The target is a HEPN domain-containing protein from Gammaproteobacteria.

Target sequence: MSERGTGELILTLGEDFQRCYTNVLKDIEEGEKQEDGTTLADHEFNARQLVRAGFAYIEGVSFSLKVAAIDDAIDNGIELTQAEIDLAFEVSHQLNDKGEIVAVSAHINLTKNIKFAFNLYSKAHQLNKAFHAGGAWWGDFKKAIKIRDRLMHPRSPEDLDIEPSEVITVISAVRGFEALLTEYVEVKA

Starting nanobody, numbered sequentially along its chain: QVQLQESGGGLVQAGGSLRLSCAASGYTSSILNMGWYRQAPGKEREFVAAIFLLGSTNYADSVKGRFTISRDNAKNTVYLQMNSLKPEDTAVYYCAALTSFSRFSFDYWGQGTQVTVSS

Predicted structure:
Amino acid sequence: MSERGTGELILTLGEDFQRCYTNVLKDIEEGEKQEDGTTLADHEFNARQLVRAGFAYIEGVSFSLKVAAIDDAIDNGIELTQAEIDLAFEVSHQLNDKGEIVAVSAHINLTKNIKFAFNLYSKAHQLNKAFHAGGAWWGDFKKAIKIRDRLMHPRSPEDLDIEPSEVITVISAVRGFEALLTEYVEVKA
Amino acid sequence: QVQLQESGGGLVQAGGSLRLSCAASGYTSSILNMGWYRQAPGKEREFVAAIFLLGSTNYADSVKGRFTISRDNAKNTVYLQMNSLKPEDTAVYYCAALTSFSRFSFDYWGQGTQVTVSS
């Protein structure tokens, strides 16, 4: 990690999302005024940027929770397994051509990584919370993942089209994610 | 470094209102959330309210519906509007800022402002 820590990372990602959110709200307001002709190309660009920024925020926060959980477990005297540490840093271990153990980057599925991040943070702070995939926001989040995947792996121009209902779904997912985050991160006596 | 300056405390009658302010200065570009905590004499410090980066809020059960936290991004300032105050709300109120999700690294705190609610 650079000297600029995860706090600066998360702030930047959150500000990027807020800027995109503001642009999308402006587009919605212009659409209401402009049943007489707003440019759709600009609106679709802003919607795609919102989706990208929203997931960058969620992924950055999830990683930062895992890093904080490692640090806080040490301060709380909570022992973590090597597997938990490796998953927190998103690494795995392999043998190189010389038979030596090396750490390599490991991809972790987003929904599994979120659940793990919140559970690890709860363990590190003895919150007695287990992540539960309930509530409307989790359903919206799973739909939002499909929207993100379509944008990141487009096969045709239509894959880049974002419907207004999809924008609402992504906003709901990001807002629900942060609301859940505030339940875990608050300082408890 | 982040510096936090509280203001707005004082003496108020039960049922009254106060608005606390907390202005952040210094390295404010690293602040993830800001919140209010309070400590009554002989008691442990307790959470009151927090507002997070995208505007999500959380409140202690004892203040829900009476207190409202808000943020003025242009002034790097958070507010705590306290309505329907009770003698039990008497405490020193501290502003706090988190610059990471770690609870044991660099949390920043103000000096505190006294709120006294008389019967």

All structures and binding effects described here are predicted by computation; none has been measured at the bench.

The first candidate, L53R in CDR2, is computed to be strongly unfavorable. The binder's Leu53 lies against a target helix at Ile10, Leu11 and Gly14, and with arginine there the nanobody cannot be placed reliably. That nonpolar patch probably offers nothing to compensate a buried charge.

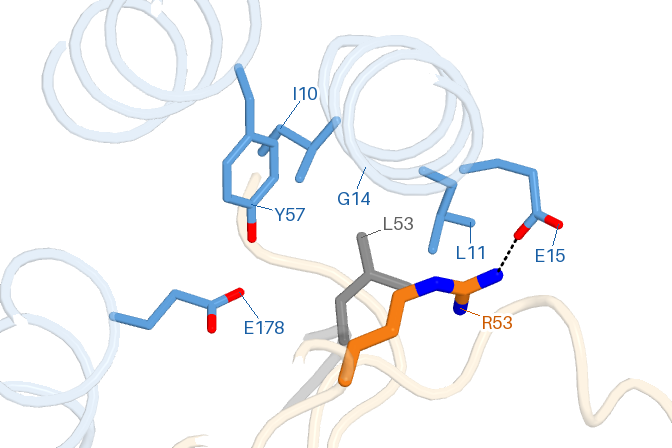
L53R near target Ile10, Leu11 and Gly14, with the old side chain in gray, the new one in orange and target residues in blue. Throughout, dashed lines are the polar contacts of just the one model drawn; a bond that most other predictions lack is treated as absent in the text.

Pairing I31M in CDR1 with S56R in CDR2 is also computed to be very unfavorable. The binder's Ile31 only grazes target Leu11, whereas its Ser56 hydrogen-bonds to target Glu178 through both backbone and side chain. Losing that hydroxyl is a plausible cost, but no dependable pose emerges and the two swaps cannot be separated.

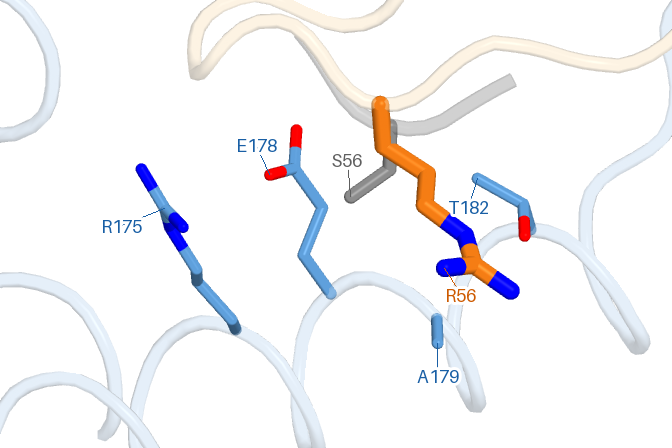
S56R beside target Arg175, Glu178, Ala179 and Thr182.

For L54W in CDR2, the computed effect is strongly unfavorable. The binder's Leu54 nestles among target Gly14, Phe17, Gln18, Tyr57 and Glu178, while its backbone hydrogen-bonds to Arg175 and Glu178. The tryptophan version finds no convincing position, suggesting that an indole fits poorly between these helices.

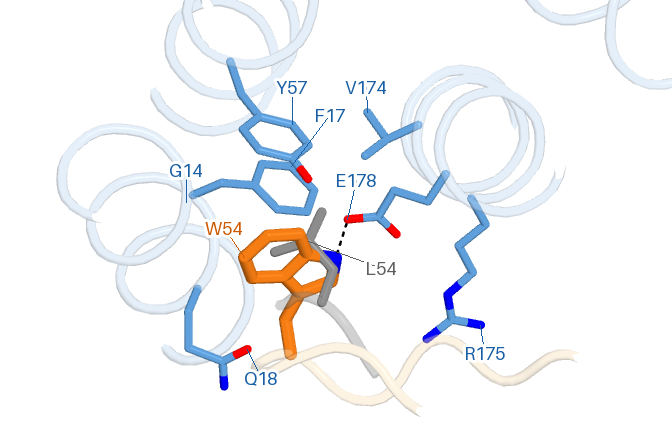
L54W among target Gly14, Phe17, Gln18, Tyr57 and Glu178.

The next candidate combines L53G and L54V with F104S in CDR3 and is computed to be highly unfavorable. It trims both CDR2 leucines and removes a ring that rests on target Asp72, Asp75 and Asn76. Lost hydrophobic packing may be responsible, though the complex is too uncertain to show it.

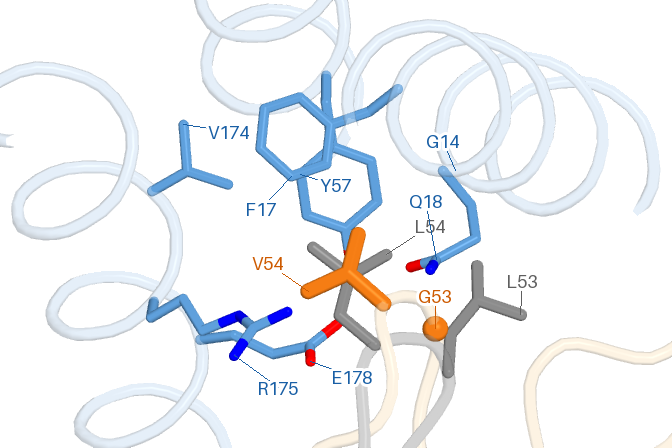
L54V and L53G with target Gly14, Phe17, Gln18 and Tyr57.

L32V in CDR1, together with L54E, comes out strongly unfavorable in the computation. The binder's Leu32 normally covers target Gly7 and Ile10, and valine has less reach. Glutamate at binder position 54 would bring a charge into a largely nonpolar site beside target Glu178. Without a trustworthy pose, repulsion there remains an inference.

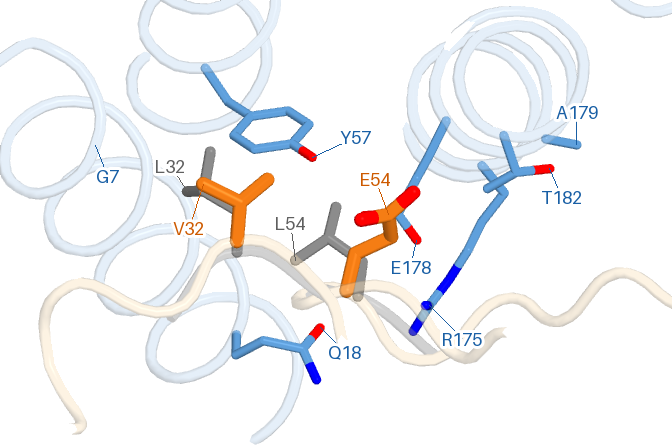
L54E and L32V laid onto the baseline pose, with target Gly7, Gln18, Arg175 and Glu178.

Two CDR2 swaps, F52N and L54T, are computed to be very unfavorable together. The binder's Phe52 lies across target Glu178, Leu181 and Thr182. Both replacements are smaller and more polar, so they presumably leave the loop less to bury, and the nanobody's placement becomes unclear.

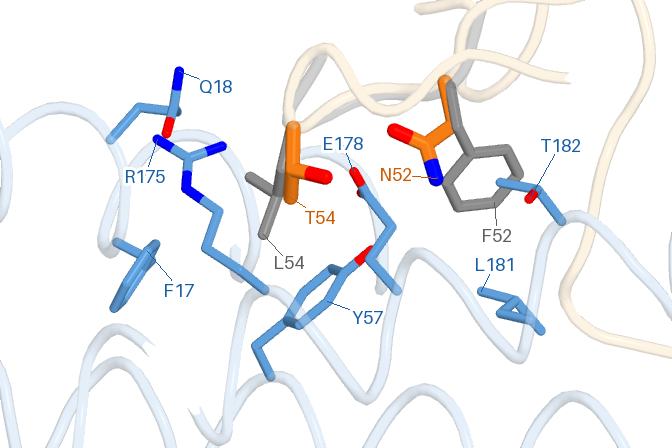
L54T and F52N superposed on the baseline pose, with target Phe17, Glu178, Leu181 and Thr182.

With F52T, S56K and F101L, the computed result is unfavorable. Besides altering two CDR2 contacts with target Glu178, this candidate shrinks Phe101 of CDR3, whose ring sits in a pocket of target Ile10, Val61, Ser64, Leu65, Leu181 and Val185. Leucine may underfill it, but the new contacts cannot be read with confidence.

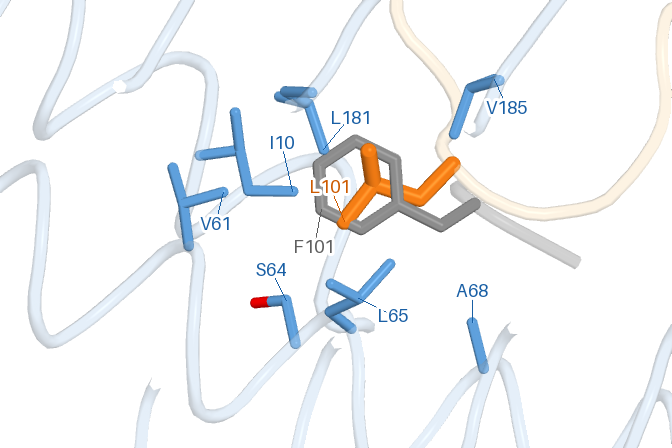
F101L among target Ile10, Val61, Leu65, Leu181 and Val185.

Combining L53G, L54V and F101L is computed to be strongly unfavorable. Three hydrophobic binder side chains lose bulk at once, and no well-defined complex results. The same CDR2 pair fares as badly alongside F104S, which casts suspicion on it without isolating it.

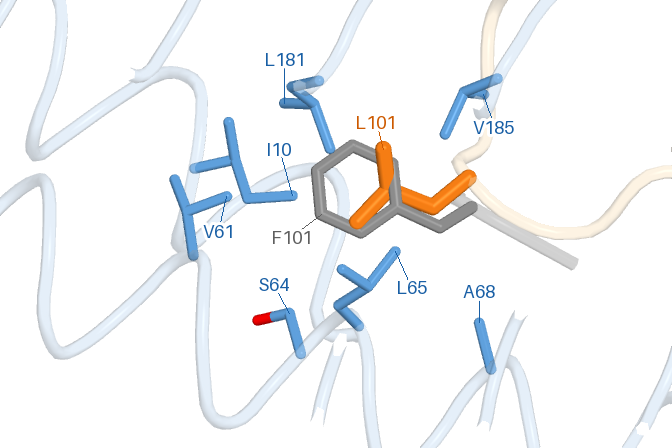
F101L with target Ser64, Leu65, Ala68 and Val185.

S100D and F104S, both in CDR3, are computed to be favorable. The binder's Ser100 has no consistent partner, and Asp100 only brushes target Thr6 and Ala68. The clearer change is at binder position 104, where serine replaces the ring's packing with hydrogen bonds to target Asp72 and Asp75. A hydroxyl probably suits this acidic surface better, although either swap could contribute. Both enter the baseline, which until now has been the starting design.

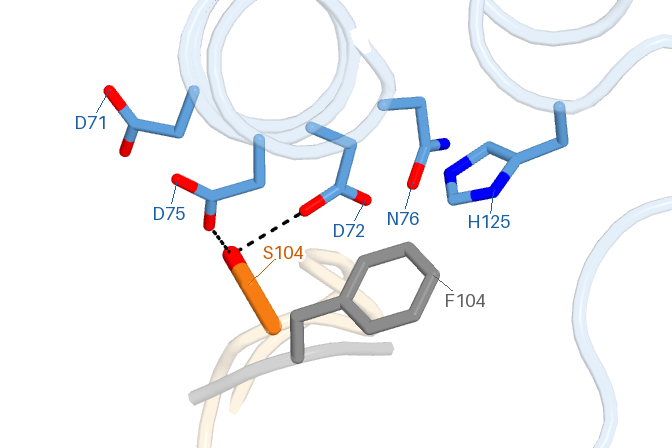
F104S beside target Asp72, Asp75 and Asn76.

Against this baseline, Y27R in CDR1 with D100I and S104G is computed to be highly unfavorable. The binder's Tyr27 hydrogen-bonds to target Glu8, while arginine finds no lasting contact despite its complementary charge. Binder Ile100 gains a main-chain hydrogen bond with target Gly7, but Gly104 gives up the bonds to target Asp72 and Asp75. The backbone bond from binder Phe101 to target Tyr121 also disappears, as does some nearby packing, so the losses seem to outweigh the gain.

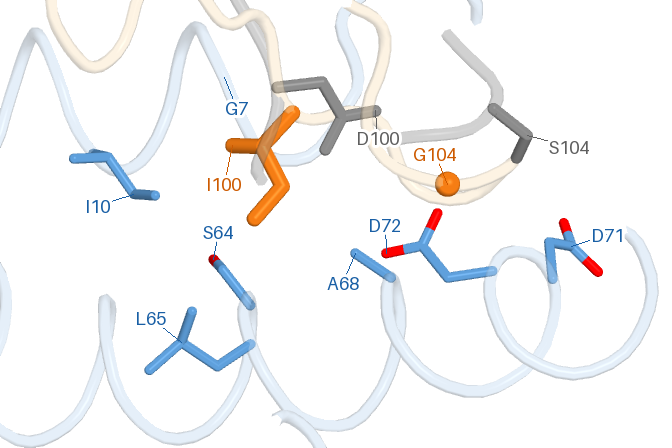
D100I and S104G with target Gly7, Ala68, Asp71 and Asp72.

A candidate carrying L53D, L54F and T57S in CDR2 is computed to be very unfavorable. The binder's Thr57 hardly reaches target Thr182, so the leucines are the likelier issue: one becomes a charge facing a nonpolar patch, the other a bulkier ring. No reliable structure is available to check this.

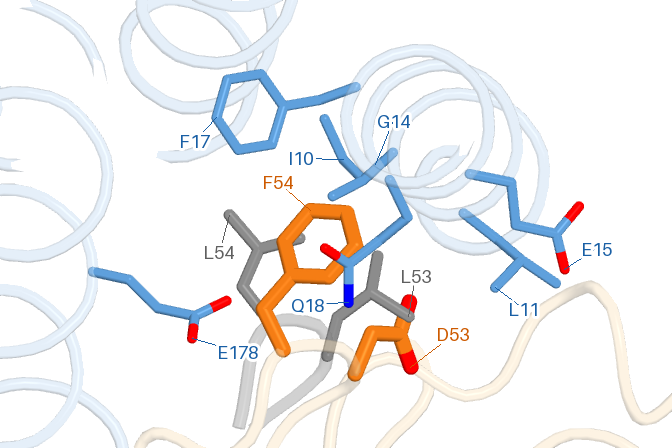
L54F and L53D laid onto the baseline pose, with target Ile10, Leu11, Gly14 and Phe17.

The computation finds I31L with S56M unfavorable. Binder residue 31 still just skims target Leu11. Met56 lies along target Arg175, Glu178 and Ala179 and keeps the backbone bond to Glu178, but cannot make serine's side-chain bond. Binder Leu32 also loses target Gly7, and binder Leu53 loses target Ile10. The added packing apparently does not repay these costs.

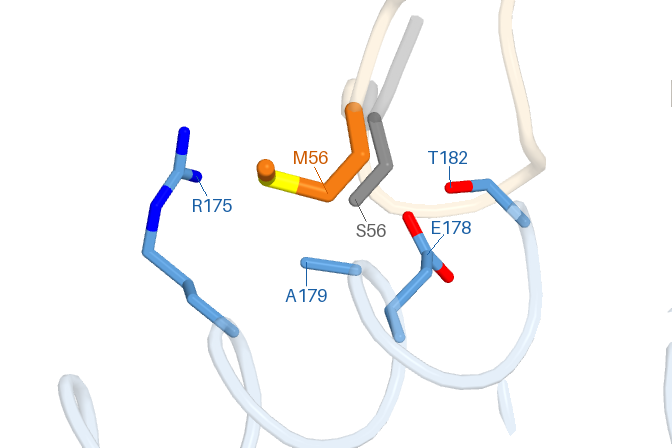
S56M against target Arg175, Glu178 and Ala179.

L32T alone is computed to be favorable. The nanobody shifts, and its residue 32 moves from target Gly7 and Ile10 to Leu11 and Gly14. Binder Val2 now meets target Leu11, binder Asn33 hydrogen-bonds to target Tyr57, and framework Tyr37 trades its bond to the target backbone at Val187 for one at Val185. Some packing on target Val187 and Ile10 is lost. The benefit may come from this reseating more than from threonine's own contacts, and Thr32 joins the baseline.

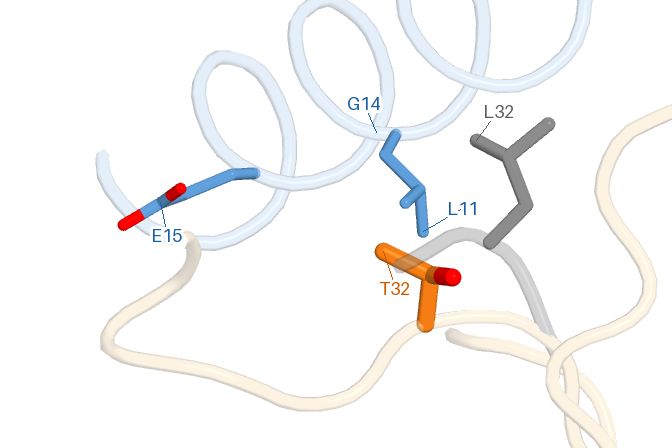
L32T with the previous binder laid onto the new pose, beside target Leu11, Gly14 and Glu15.

On its own, F52N is computed to be strongly unfavorable. In the shifted baseline, binder Phe52 spans target Glu178, Leu181, Thr182 and Val185, and with asparagine the docking is no longer well defined. This single swap suggests that a short polar side chain cannot supply the nonpolar cover this helix face prefers.

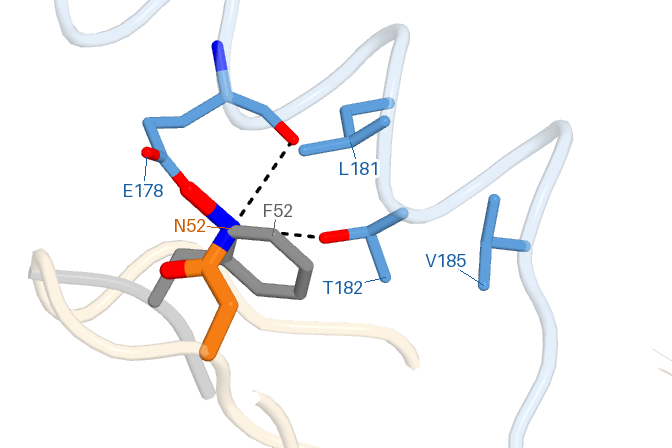
F52N facing target Glu178, Leu181, Thr182 and Val185.

S30A and N33V in CDR1, combined with F52L, give an unfavorable computed result. Binder Leu52 keeps the phenylalanine's partners, but the pose moves again. Binder residue 30 leaves the fringe of target Glu15 and Gln18 for Gly7, and Val33 exchanges the hydrogen bond to target Tyr57 for packing on Val185. CDR1 gains bonds to target Glu8, while framework Tyr37 loses its bond to target Val185 and Phe47 its packing there. These mixed changes do not single out a cause.

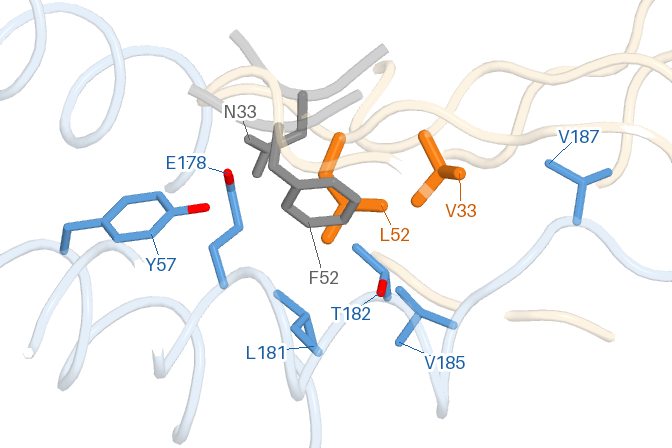
F52L and N33V with target Tyr57, Leu181, Thr182 and Val185.

Y27F, T32P and F52M together are computed to be strongly favorable. Binder Phe27 gives up tyrosine's hydrogen bond, by now to target Thr12, and only grazes Leu11. Binder Pro32 stays on target Leu11, which Val2 leaves, and Met52 covers target Glu178, Leu181 and Thr182. The gains lie elsewhere: binder Ser30 hydrogen-bonds to target Gln18, Leu53 reaches target Glu178, and Phe101 settles against target Val185. Proline may stiffen CDR1 while flexible methionine lets CDR2 adjust, but the swapped residues' own contacts do not explain so large an effect. All three are kept.

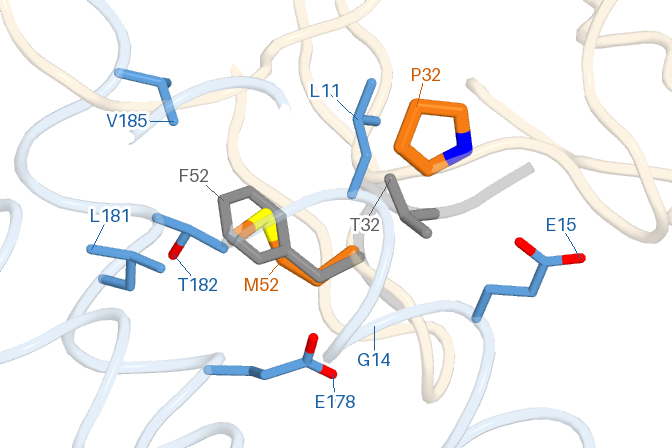
F52M and T32P with target Leu11, Glu178, Leu181 and Thr182.

This candidate is the best overall, computed to be far more favorable than the start, from which it differs by Y27F, L32P, F52M, S100D and F104S.

Final nanobody: QVQLQESGGGLVQAGGSLRLSCAASGFTSSIPNMGWYRQAPGKEREFVAAIMLLGSTNYADSVKGRFTISRDNAKNTVYLQMNSLKPEDTAVYYCAALTDFSRSSFDYWGQGTQVTVSS

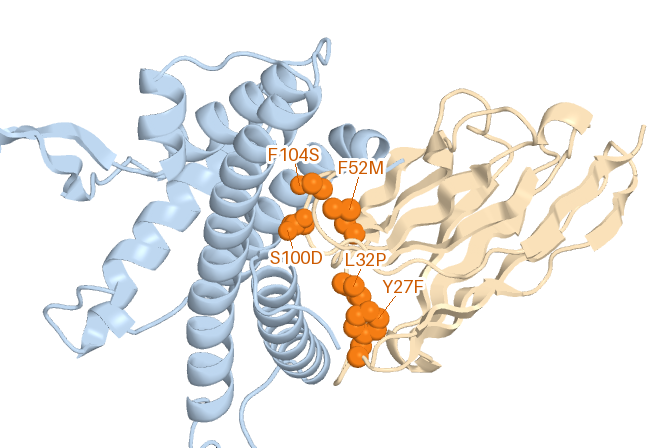
The whole final complex, with the target in pale blue, the binder in pale orange and the side chains that differ from the start as orange spheres.

The predictions favor a binder that sets hydrophobic side chains between the target's helices. In the final model, binder Leu53 lies against target Gly14, Gln18, Tyr57 and Glu178, and Leu54 against target Phe17, Tyr21, Val174 and Arg175, with both backbones bonded to Glu178. Binder Phe101 sits among target Leu65, Tyr121, Leu181, Tyr184 and Val185, though it is never swapped alone. Binder position 52 appears to want a sizable nonpolar group, such as methionine or phenylalanine.

Around that core, the models favor small polar residues. The binder's Thr28, Ser29, Ser30 and Asn33 bond to target Glu15, Gln18 and Tyr57, with a compact threonine or proline preferred at binder position 32. In CDR3, Asp100 bonds to target Thr6, Ser102 and Arg103 engage target Asp72, and Asp107 forms a salt bridge with target Lys188. Binder Ser104 is favored in company with Asp100, although its own bonds are not evident in the final pose. Framework Tyr37 and Phe47 hold the target's C-terminal end near Val185.

The predictions argue against arginine at binder position 53, tryptophan at 54 and asparagine at 52. Less directly, the combined swaps warn against shrinking either CDR2 leucine, making either acidic, or replacing Ser56 with a long side chain.